Scientist: A tyrosine sits among acidic residues on a helix of our target, a type II toxin-antitoxin system RelE/ParE family toxin from Bacteroidota. The target sequence is: MSKFALEEIDSIRGKQIFSKLIMDGICLFDEFASKLEEQYKSELDAIGYYMEAVANLQSLPDTKFRELKGGKGDVKEYEFKSRHLRVYVMQQKGGKIIVIGGYKNNQSKDILSFRSIKKQFLDSFKDIKS

The binder is an antibody Fv, which starts as: VH: QVQLVQSGAEVKKPGSSVKVSCKASGGTFRDYSIHWVRQAPGQGLEWMGGIAPDSGTTDYNQRFKGRVTITADESTSTAYMELSSLRSEDTAVYYCARLDFSPVEDETQDYWGQGTLVTVSS VL: DIVMTQTPLSLSVTPGQPASISCRSSQSLRSYSGLNLLHWYLQKPGQSPQLLIYFASNRASGVPDRFSGSGSGTDFTLKISRVEAEDVGVYYCMQNRQNPFTFGQGTKLEIK

Predicted complex (target, then binder):
Amino acid sequence: MSKFALEEIDSIRGKQIFSKLIMDGICLFDEFASKLEEQYKSELDAIGYYMEAVANLQSLPDTKFRELKGGKGDVKEYEFKSRHLRVYVMQQKGGKIIVIGGYKNNQSKDILSFRSIKKQFLDSFKDIKS
Amino acid sequence: QVQLVQSGAEVKKPGSSVKVSCKASGGTFRDYSIHWVRQAPGQGLEWMGGIAPDSGTTDYNQRFKGRVTITADESTSTAYMELSSLRSEDTAVYYCARLDFSPVEDETQDYWGQGTLVTVSS
Amino acid sequence: DIVMTQTPLSLSVTPGQPASISCRSSQSLRSYSGLNLLHWYLQKPGQSPQLLIYFASNRASGVPDRFSGSGSGTDFTLKISRVEAEDVGVYYCMQNRQNPFTFGQGTKLEIK
């Protein structure tokens, strides 16, 4: 069973709190960001800007931020979008959890991975003792 | 070529409402937010709110809460701003604009309408 | 609200000389991704505002390279290396770091 933690992004200020998912000591989003080719770094910066807009309850067109269709369960799923990049997040009470990033041309596979990780994360609450 | 064309000047009485239109031509209307900014005579610029045209999702400056309504009609590529319960201090030029910024080269969009003067007087 | 304070509020400049405008914000405008969410506009007489600089230092399309922006966090500067007659108007800084978006008071640039 994977162990999960959340790393809050204090530098994203707003009404909604953004956190990064840590799975077995690894932040998959940071790993994606660290391996990103130089030509795409400005697009990741744009997605960071969109995250702050969402944190401040600002509207964005579907070409930048949208709710994913076809998900199961009560936890809403979203994607941040640039020309070549996708970043997948899930709803948290009072904010959003960033799970993984990927390239647009691998989106179908990345959505499956995102949903698998989401399921594992939500299942981990069933094992938590107070 | 993107253009934003606004409806003409209006003279209104206190307590009434005004609805200003902003018609976009060129480019793809649903891809960019439309914002409303006003400027009282001899004064600076004040952001009123914005809308994502494809979803109709809006943001408002809470200073205008309850008085401003921003809408969009994708079929006519037109955004609207309605300001109710008008007062003399609402006399201003009202602009619509695309204020979409991006760090990606050539994706920043800055287009403004010509402005609509709304005069509120008894 | 984030308060944007411009100094000076008025400039009178001999053509060919430099000009500098300061904008200070009441809160940091630095984003998570390291962008400064601070933009500069020029409103020429009788015209709508037009974007000069976005994200503190990027020139908008068609803006001459005599315009430059710098700064980060809460302190930002717009510089014009050599003022020309067409640069006359009111300069505004604007933040979109948080709702409501807010503008500075404006700096009126005139030719001596």
């Amino acid at each position: 069973m994977s162990k999960f933690a959340l790393e809050e992004i204090d530098s994203i200020r707003g009404k909604q709190i953004f956190s990064k998912l840590i799975m077995d000591g690894i932040c998959l989003f940071d790993e994606f960001a660290s391996k990103l080719e130089e030509q795409y770094k400005s697009e990741l910066d744009a997605i960071g800007y969109y995250m702050e807009a969402v944190a401040n309850l600002q509207s964005l067109p579907d070409t930048k931020f949208r709710e994913l269709k076809g998900g199961k369960g009560d936890v809403k799923e979203y994607e941040f979008k640039s020309r070549h990049l996708r970043v997948y997040v899930m709803q948290q009470k009072g904010g959003k959890i960033i799970v993984i990033g990927g390239y647009k041309n691998n989106q179908s596979k990345d959505i499956l991975s995102f949903r698998s990780i989401k399921k594992q994360f939500l299942d981990s609450f069933k094992d938590i003792k107070s | 070529q993107v253009q934003l064309v606004q409806s003409g000047a209006e003279v209104k009485k206190p307590g009434s409402s005004v609805k200003v239109s902003c018609k976009a031509s060129g480019g793809t209307f649903r891809d960019y937010s439309i914002h409303w900014v006003r400027q009282a005579p001899g004064q600076g610029l004040e952001w009123m709110g914005g809308i994502a045209p494809d979803s109709g999702t809006t943001d408002y400056n809470q200073r205008f809460k309850g008085r401003v309504t921003i809408t969009a009609d994708e079929s006519t590529s037109t955004a609207y701003m309605e300001l109710s319960s008008l007062r003399s201090e609402d006399t201003a030029v009202y602009y619509c604009a695309r204020l979409d910024f991006s760090p990606v080269e050539d994706e920043t969009q800055d287009y403004w309408g010509q402005g609509t003067l709304v005069t509120v007087s008894s | 609200d984030i308060v944007m304070t411009q100094t000076p509020l008025s400039l009178s400049v001999t053509p060919g000389q430099p000009a500098s405008i300061s904008c200070r914000s009441s809160q940091s405008l630095r984003s998570y991704s390291g962008l400064n969410l601070l933009h500069w506009y020029l409103q020429k007489p009788g015209q709508s505002p037009q974007l000069l600089i976005y994200f503190a230092s990027n020139r908008a399309s068609g803006v001459p390279d005599r315009f430059s922006g710098s700064g980060s966090g809460t302190d930002f500067t717009l510089k014009i290396s050599r003022v020309e007659a067409e640069d006359v108007g009111v300069y505004y800084c604007m933040q979109n770091r948080q709702n409501p978006f807010t503008f500075g008071q404006g700096t009126k640039l005139e030719i001596k």

Numbering is sequential along each chain. H: and L: mark the binder's heavy and light chains, and target residues have no prefix. What kind of evidence do we have?

Colleague: The structures and every rise or fall in binding are computed predictions, with no measurement to confirm them.

Scientist: Take L:L37Y first. In CDR-L1, L:Leu37 rests against that tyrosine, Tyr49. What does a ring do here?

Colleague: The design scores below the starting one, which remains the current lead. Its placement on the target is uncertain, so the new contacts are unknown. A rigid ring may fit beside Tyr49 less easily than leucine does.

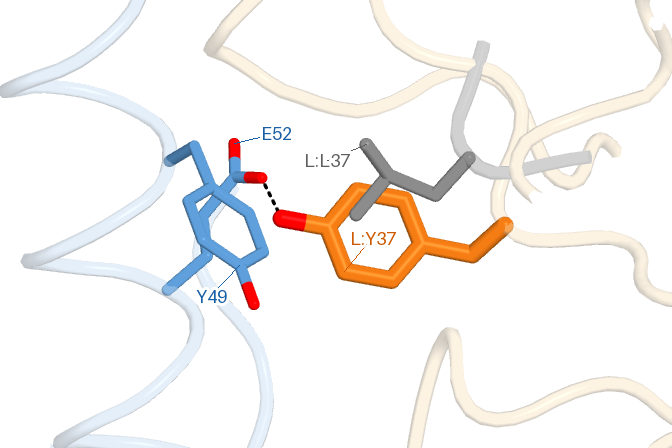
L:L37Y is shown with Tyr49 and Glu52, with the old side chain gray, the new one orange and target residues blue. In every panel, a dashed line is a polar contact in that particular model; some don't hold up in repeat predictions, and the text doesn't count them.

Scientist: In the same loop, L:Tyr32 lies against Ile9, Ile12 and Glu52, and its backbone hydrogen-bonds to Glu52. What about L:Y32W?

Colleague: It scores about level with the current lead and is not kept. Tryptophan retains the isoleucine contacts and the backbone bond, and trades packing on Glu52 for Ser11, Gly48 and Met51. Elsewhere, H:Asp59 loses its hydrogen bond to the Ser59 backbone, and H:Glu107 its salt bridge with Arg83. The gains and losses may cancel.

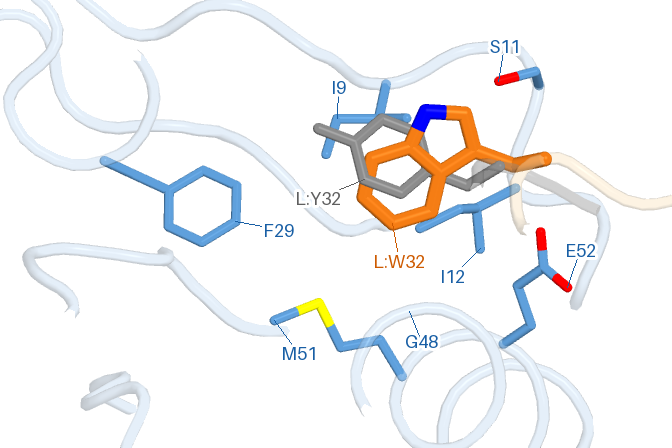
L:Y32W is shown with Ile9, Ser11, Ile12, Gly48, Met51 and Glu52.

Scientist: And L:Y32V, putting a small hydrophobic residue where the tyrosine meets those isoleucines?

Colleague: That scores below the current lead, and no reliable binding arrangement emerges. Since tryptophan is tolerated, I infer that this spot needs the reach of a large ring, which valine lacks.

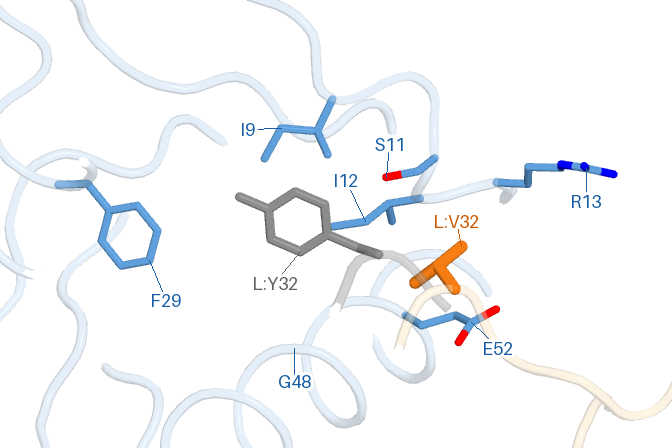
L:Y32V is shown with nearby target residues, including Ile9, Ile12 and Glu52.

Scientist: L:Arg97 in CDR-L3 forms a salt bridge with Glu52 and hydrogen-bonds to the backbones of Ser11 and Arg13, while its own backbone bonds to Asn56. It also presses against Arg13, another positive charge. How does L:R97W fare?

Colleague: It comes in below the current lead, with the tryptophan's contacts unresolved. Arginine's salt bridge and hydrogen bonds probably outweigh any repulsion from Arg13.

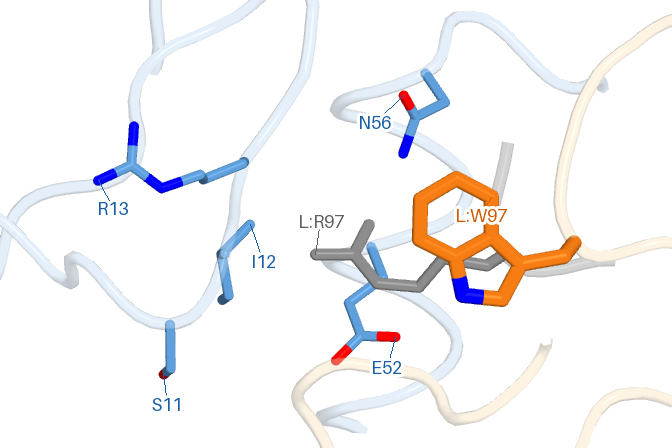
L:R97W is shown with Ser11, Ile12, Arg13, Glu52 and Asn56.

Scientist: Back in CDR-L1, L:Ser33 touches Asp45 and hydrogen-bonds to its backbone. What happens with L:S33E?

Colleague: The design scores below the current lead. Its geometry is uncertain, but glutamate would bring extra length and a negative charge next to Asp45, and either could hurt.

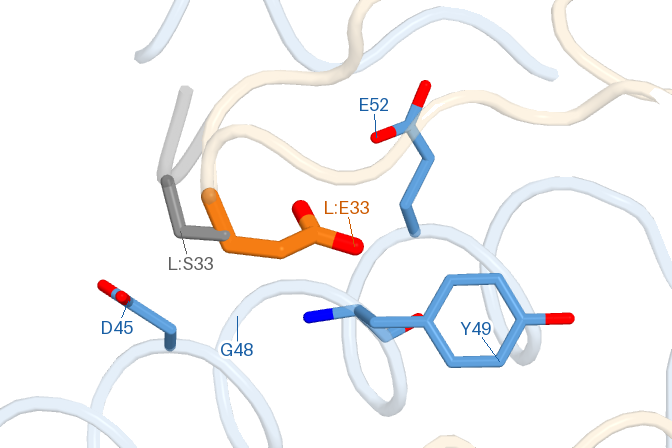
L:S33E is shown with Asp45, Gly48, Tyr49 and Glu52.

Scientist: What if a shorter acid replaces that serine beside Asp45, as in L:S33D?

Colleague: This also scores below the current lead, again without a dependable structure. Shortening the acid is no remedy, which suggests that charge is the trouble, although both acids are also larger than serine.

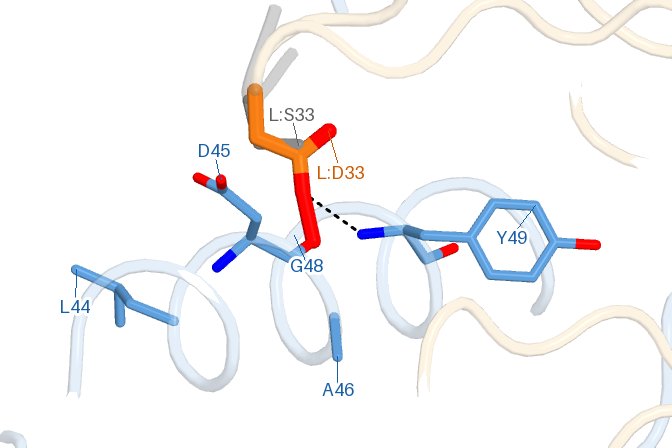
L:S33D is shown with Leu44, Asp45, Ala46, Gly48 and Tyr49.

Scientist: In CDR-H3, H:Pro103 sits against Asp45 and Ala46. What does H:P103A do?

Colleague: It scores far below the current lead, and the prediction cannot settle where the antibody sits. Proline restricts the backbone, so alanine may loosen the loop while offering the helix less surface.

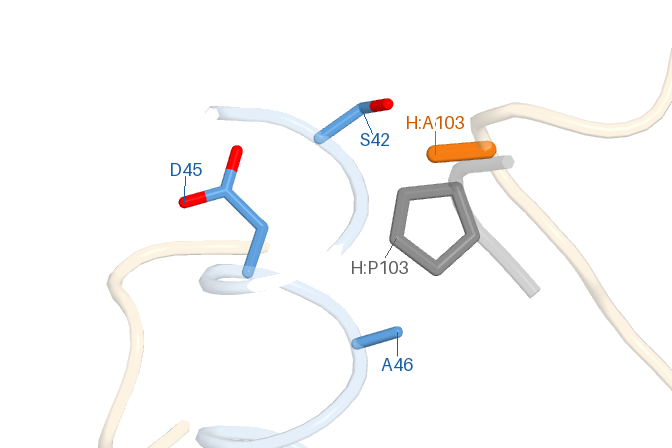
H:P103A is laid onto the earlier design's pose, beside Ser42, Asp45 and Ala46.

Scientist: L:Phe101 in CDR-L3 leans on Gln58. How about L:F101M?

Colleague: Methionine scores below the phenylalanine of the current lead. Its contacts cannot be assigned with confidence, but a flexible chain may support Gln58 less well than a flat ring.

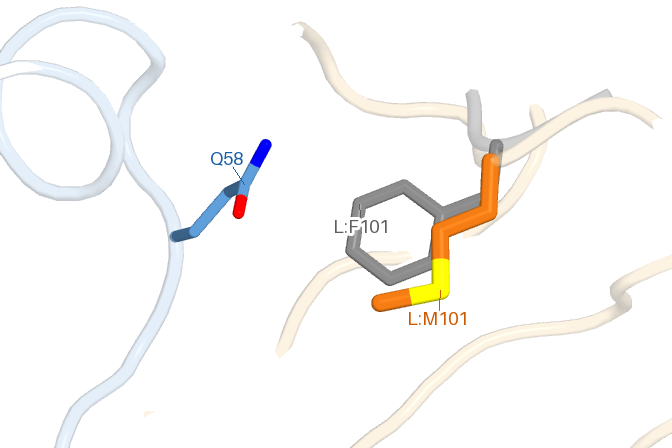
L:F101M is laid onto the earlier design's pose, beside Gln58.

Scientist: H:P103R puts a positive charge where the proline meets Asp45 and Ala46. What is the result?

Colleague: The design lands far below the current lead, with no trustworthy placement. Arginine could in principle pair with Asp45, yet it fares badly just as alanine does. That points to proline's shape and rigidity as the likely requirement.

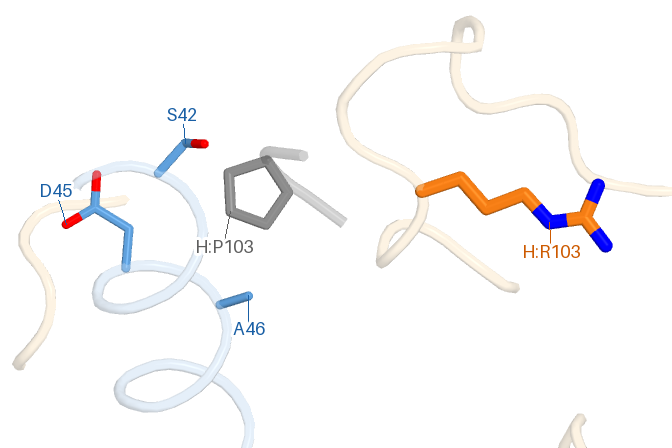
H:P103R is laid onto the earlier design's pose, beside Ser42, Asp45 and Ala46.

Scientist: L:Arg30 in CDR-L1 only grazes Glu52. What comes of L:R30Y?

Colleague: It scores far above the starting design and becomes the current lead. The backbone of L:Tyr30 hydrogen-bonds to Arg13. Elsewhere, the H:Thr58 backbone gains a bond to Ser59, H:Val104 meets Ser42, and L:Ser33 meets Gly48. The hydrogen bonds from L:Ser33 to Asp45 and from L:Arg97 to Asn56 disappear. The ring itself shows no steady contact, so the benefit may come from removing a positive charge near Arg13, or from the interface resettling.

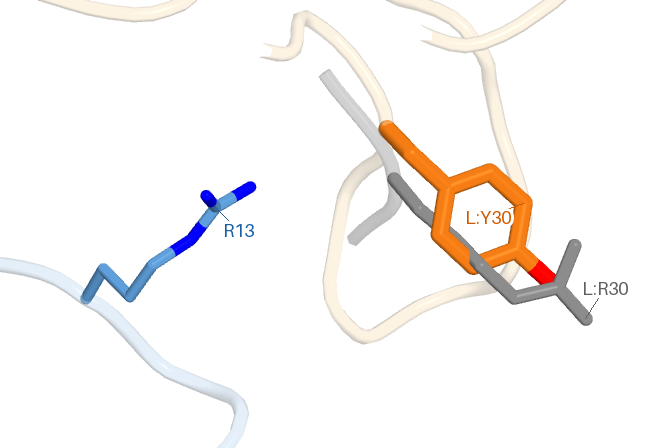
L:R30Y is shown with Arg13.

Scientist: With that carried forward, consider H:S33F. In CDR-H1, H:Ser33 just brushes Ser59 and Pro61.

Colleague: This design scores above the current lead and replaces it. H:Phe33 packs against Ser59, though the H:Thr58 bond to Ser59 and the L:Phe101 contact with Gln58 are lost. The ring plausibly fills space that serine leaves open along this target loop.

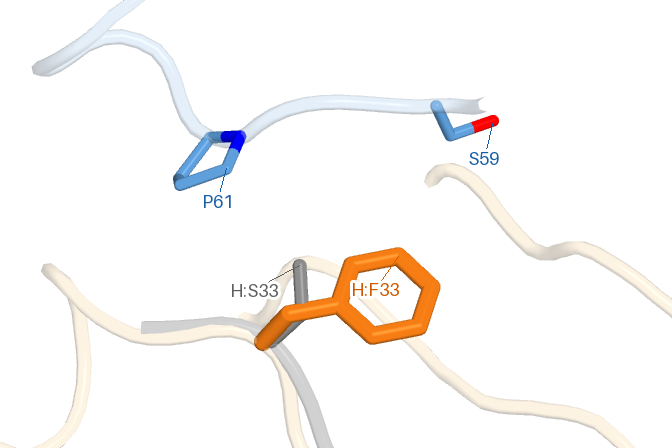
H:S33F is shown with Ser59 and Pro61.

Scientist: L:Asn36 in CDR-L1 has no lasting contact with the target. What does L:N36Q give?

Colleague: It scores about even with the current lead, so asparagine stays. Glutamine makes no consistent contact either, which probably explains why exchanging these similar amides matters little.

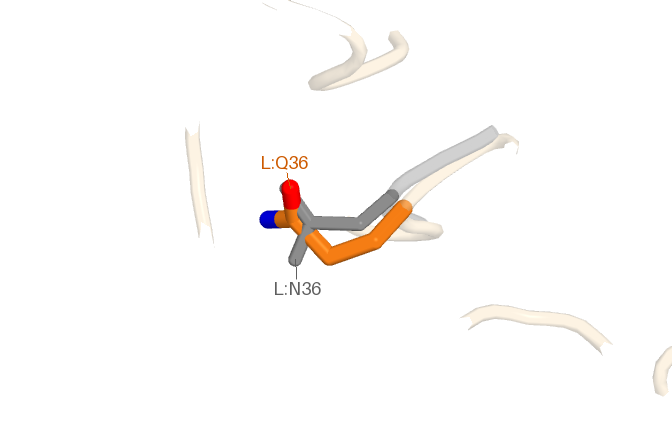
L:N36Q is shown with no target residue close enough to be drawn.

Scientist: H:Thr57 in CDR-H2 packs against Ser59. And H:T57K?

Colleague: Scoring above the current lead, it takes over. Lysine only skims Ser59, so the contacts do not explain the gain. A positive charge might help offset the nearby H:Asp54 and H:Asp59, but that is conjecture.

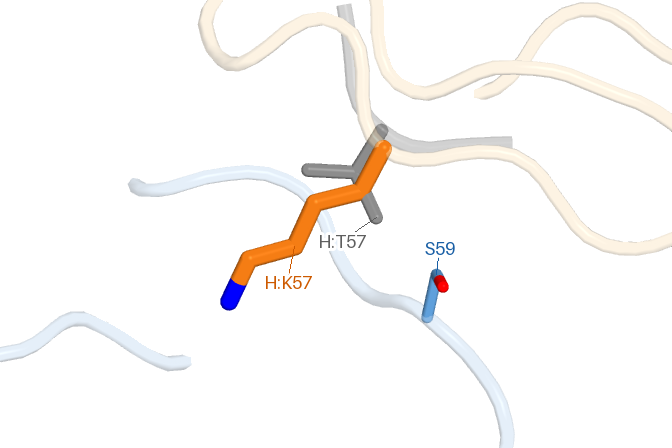
H:T57K is shown with Ser59.

Scientist: In this lead, L:Phe55 of CDR-L2 lies against Tyr49. What does adding a hydroxyl through L:F55Y do?

Colleague: The design scores far below the current lead, and the mutation is dropped. L:Tyr55 has no steady hold on the target. L:Tyr32 and L:Arg97 gain packing on Glu52, but H:Pro103 loses Asp45, L:Ser33 loses Gly48, and the H:Asp31 backbone loses its bond to Thr63. The hydroxyl may lack room or a polar partner near Tyr49, shifting both chains.

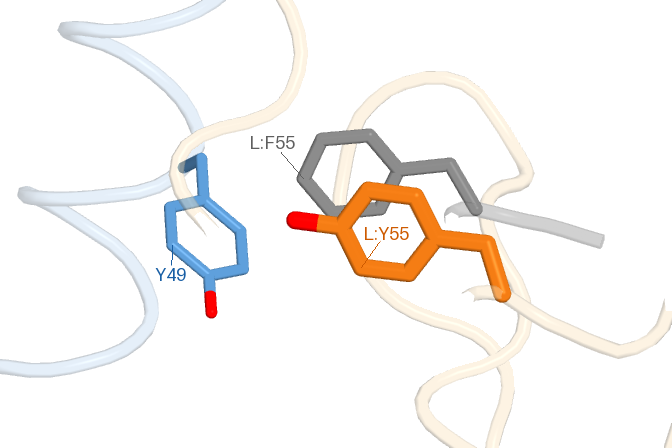
L:F55Y is shown with Tyr49.

Scientist: H:Asp54 in CDR-H2 touches Pro61 and Asp62 and hydrogen-bonds to the Asp62 backbone, leaving like charges close together. How does H:D54N compare?

Colleague: It scores about the same as the current lead and is not adopted. Asparagine still touches Asp62 and removes the charge conflict, but gives up the hydrogen bond and the Pro61 contact. Those effects may balance.

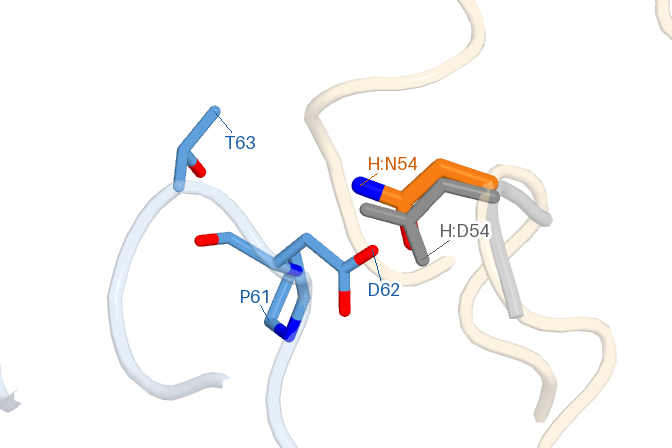
H:D54N is shown with Pro61, Asp62 and Thr63.

Scientist: Which design is best overall?

Colleague: The one carrying L:R30Y, H:S33F and H:T57K. It scores far above the start, and its interface is predicted with confidence. Its sequence is: VH: QVQLVQSGAEVKKPGSSVKVSCKASGGTFRDYFIHWVRQAPGQGLEWMGGIAPDSGKTDYNQRFKGRVTITADESTSTAYMELSSLRSEDTAVYYCARLDFSPVEDETQDYWGQGTLVTVSS VL: DIVMTQTPLSLSVTPGQPASISCRSSQSLYSYSGLNLLHWYLQKPGQSPQLLIYFASNRASGVPDRFSGSGSGTDFTLKISRVEAEDVGVYYCMQNRQNPFTFGQGTKLEIK

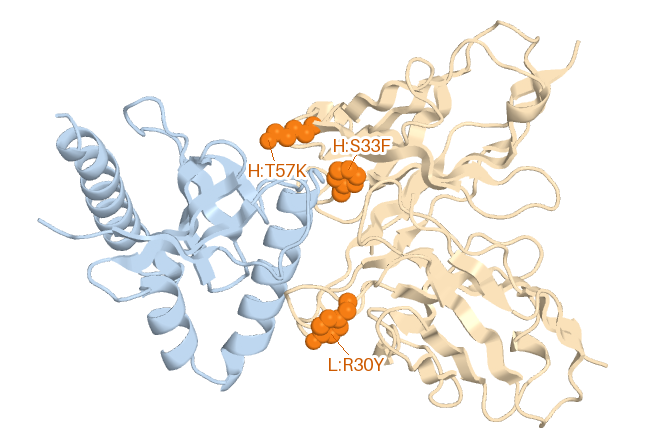
The whole final complex is shown with the target pale blue, the binder pale orange and the side chains changed by L:R30Y, H:S33F and H:T57K as orange spheres.

Scientist: So what does this target want from a binder?

Colleague: The predictions favor nonpolar side chains around Tyr49, namely L:Leu35, L:Leu37 and L:Phe55, with a hydrogen bond from L:Asn96. Along the same helix they favor proline at H:103 and a small neutral residue at L:33. A large aromatic at L:32 covers Ile9 and Ile12, and arginine at L:97 pairs with Glu52.

Along the loop from Gln58 to Lys64, the modelled interface uses a ring at H:33, hydrogen bonds from H:Asp31, H:Asp54 and H:Asp59, and a salt bridge from H:Asp100 to Lys64. Tyrosine at L:30 and lysine at H:57 are favored too, for less certain reasons.

The predictions argue against acids at L:33, tyrosine at L:37, valine at L:32, tryptophan at L:97 and methionine at L:101. They argue most strongly against replacing H:Pro103 or adding a hydroxyl to L:Phe55.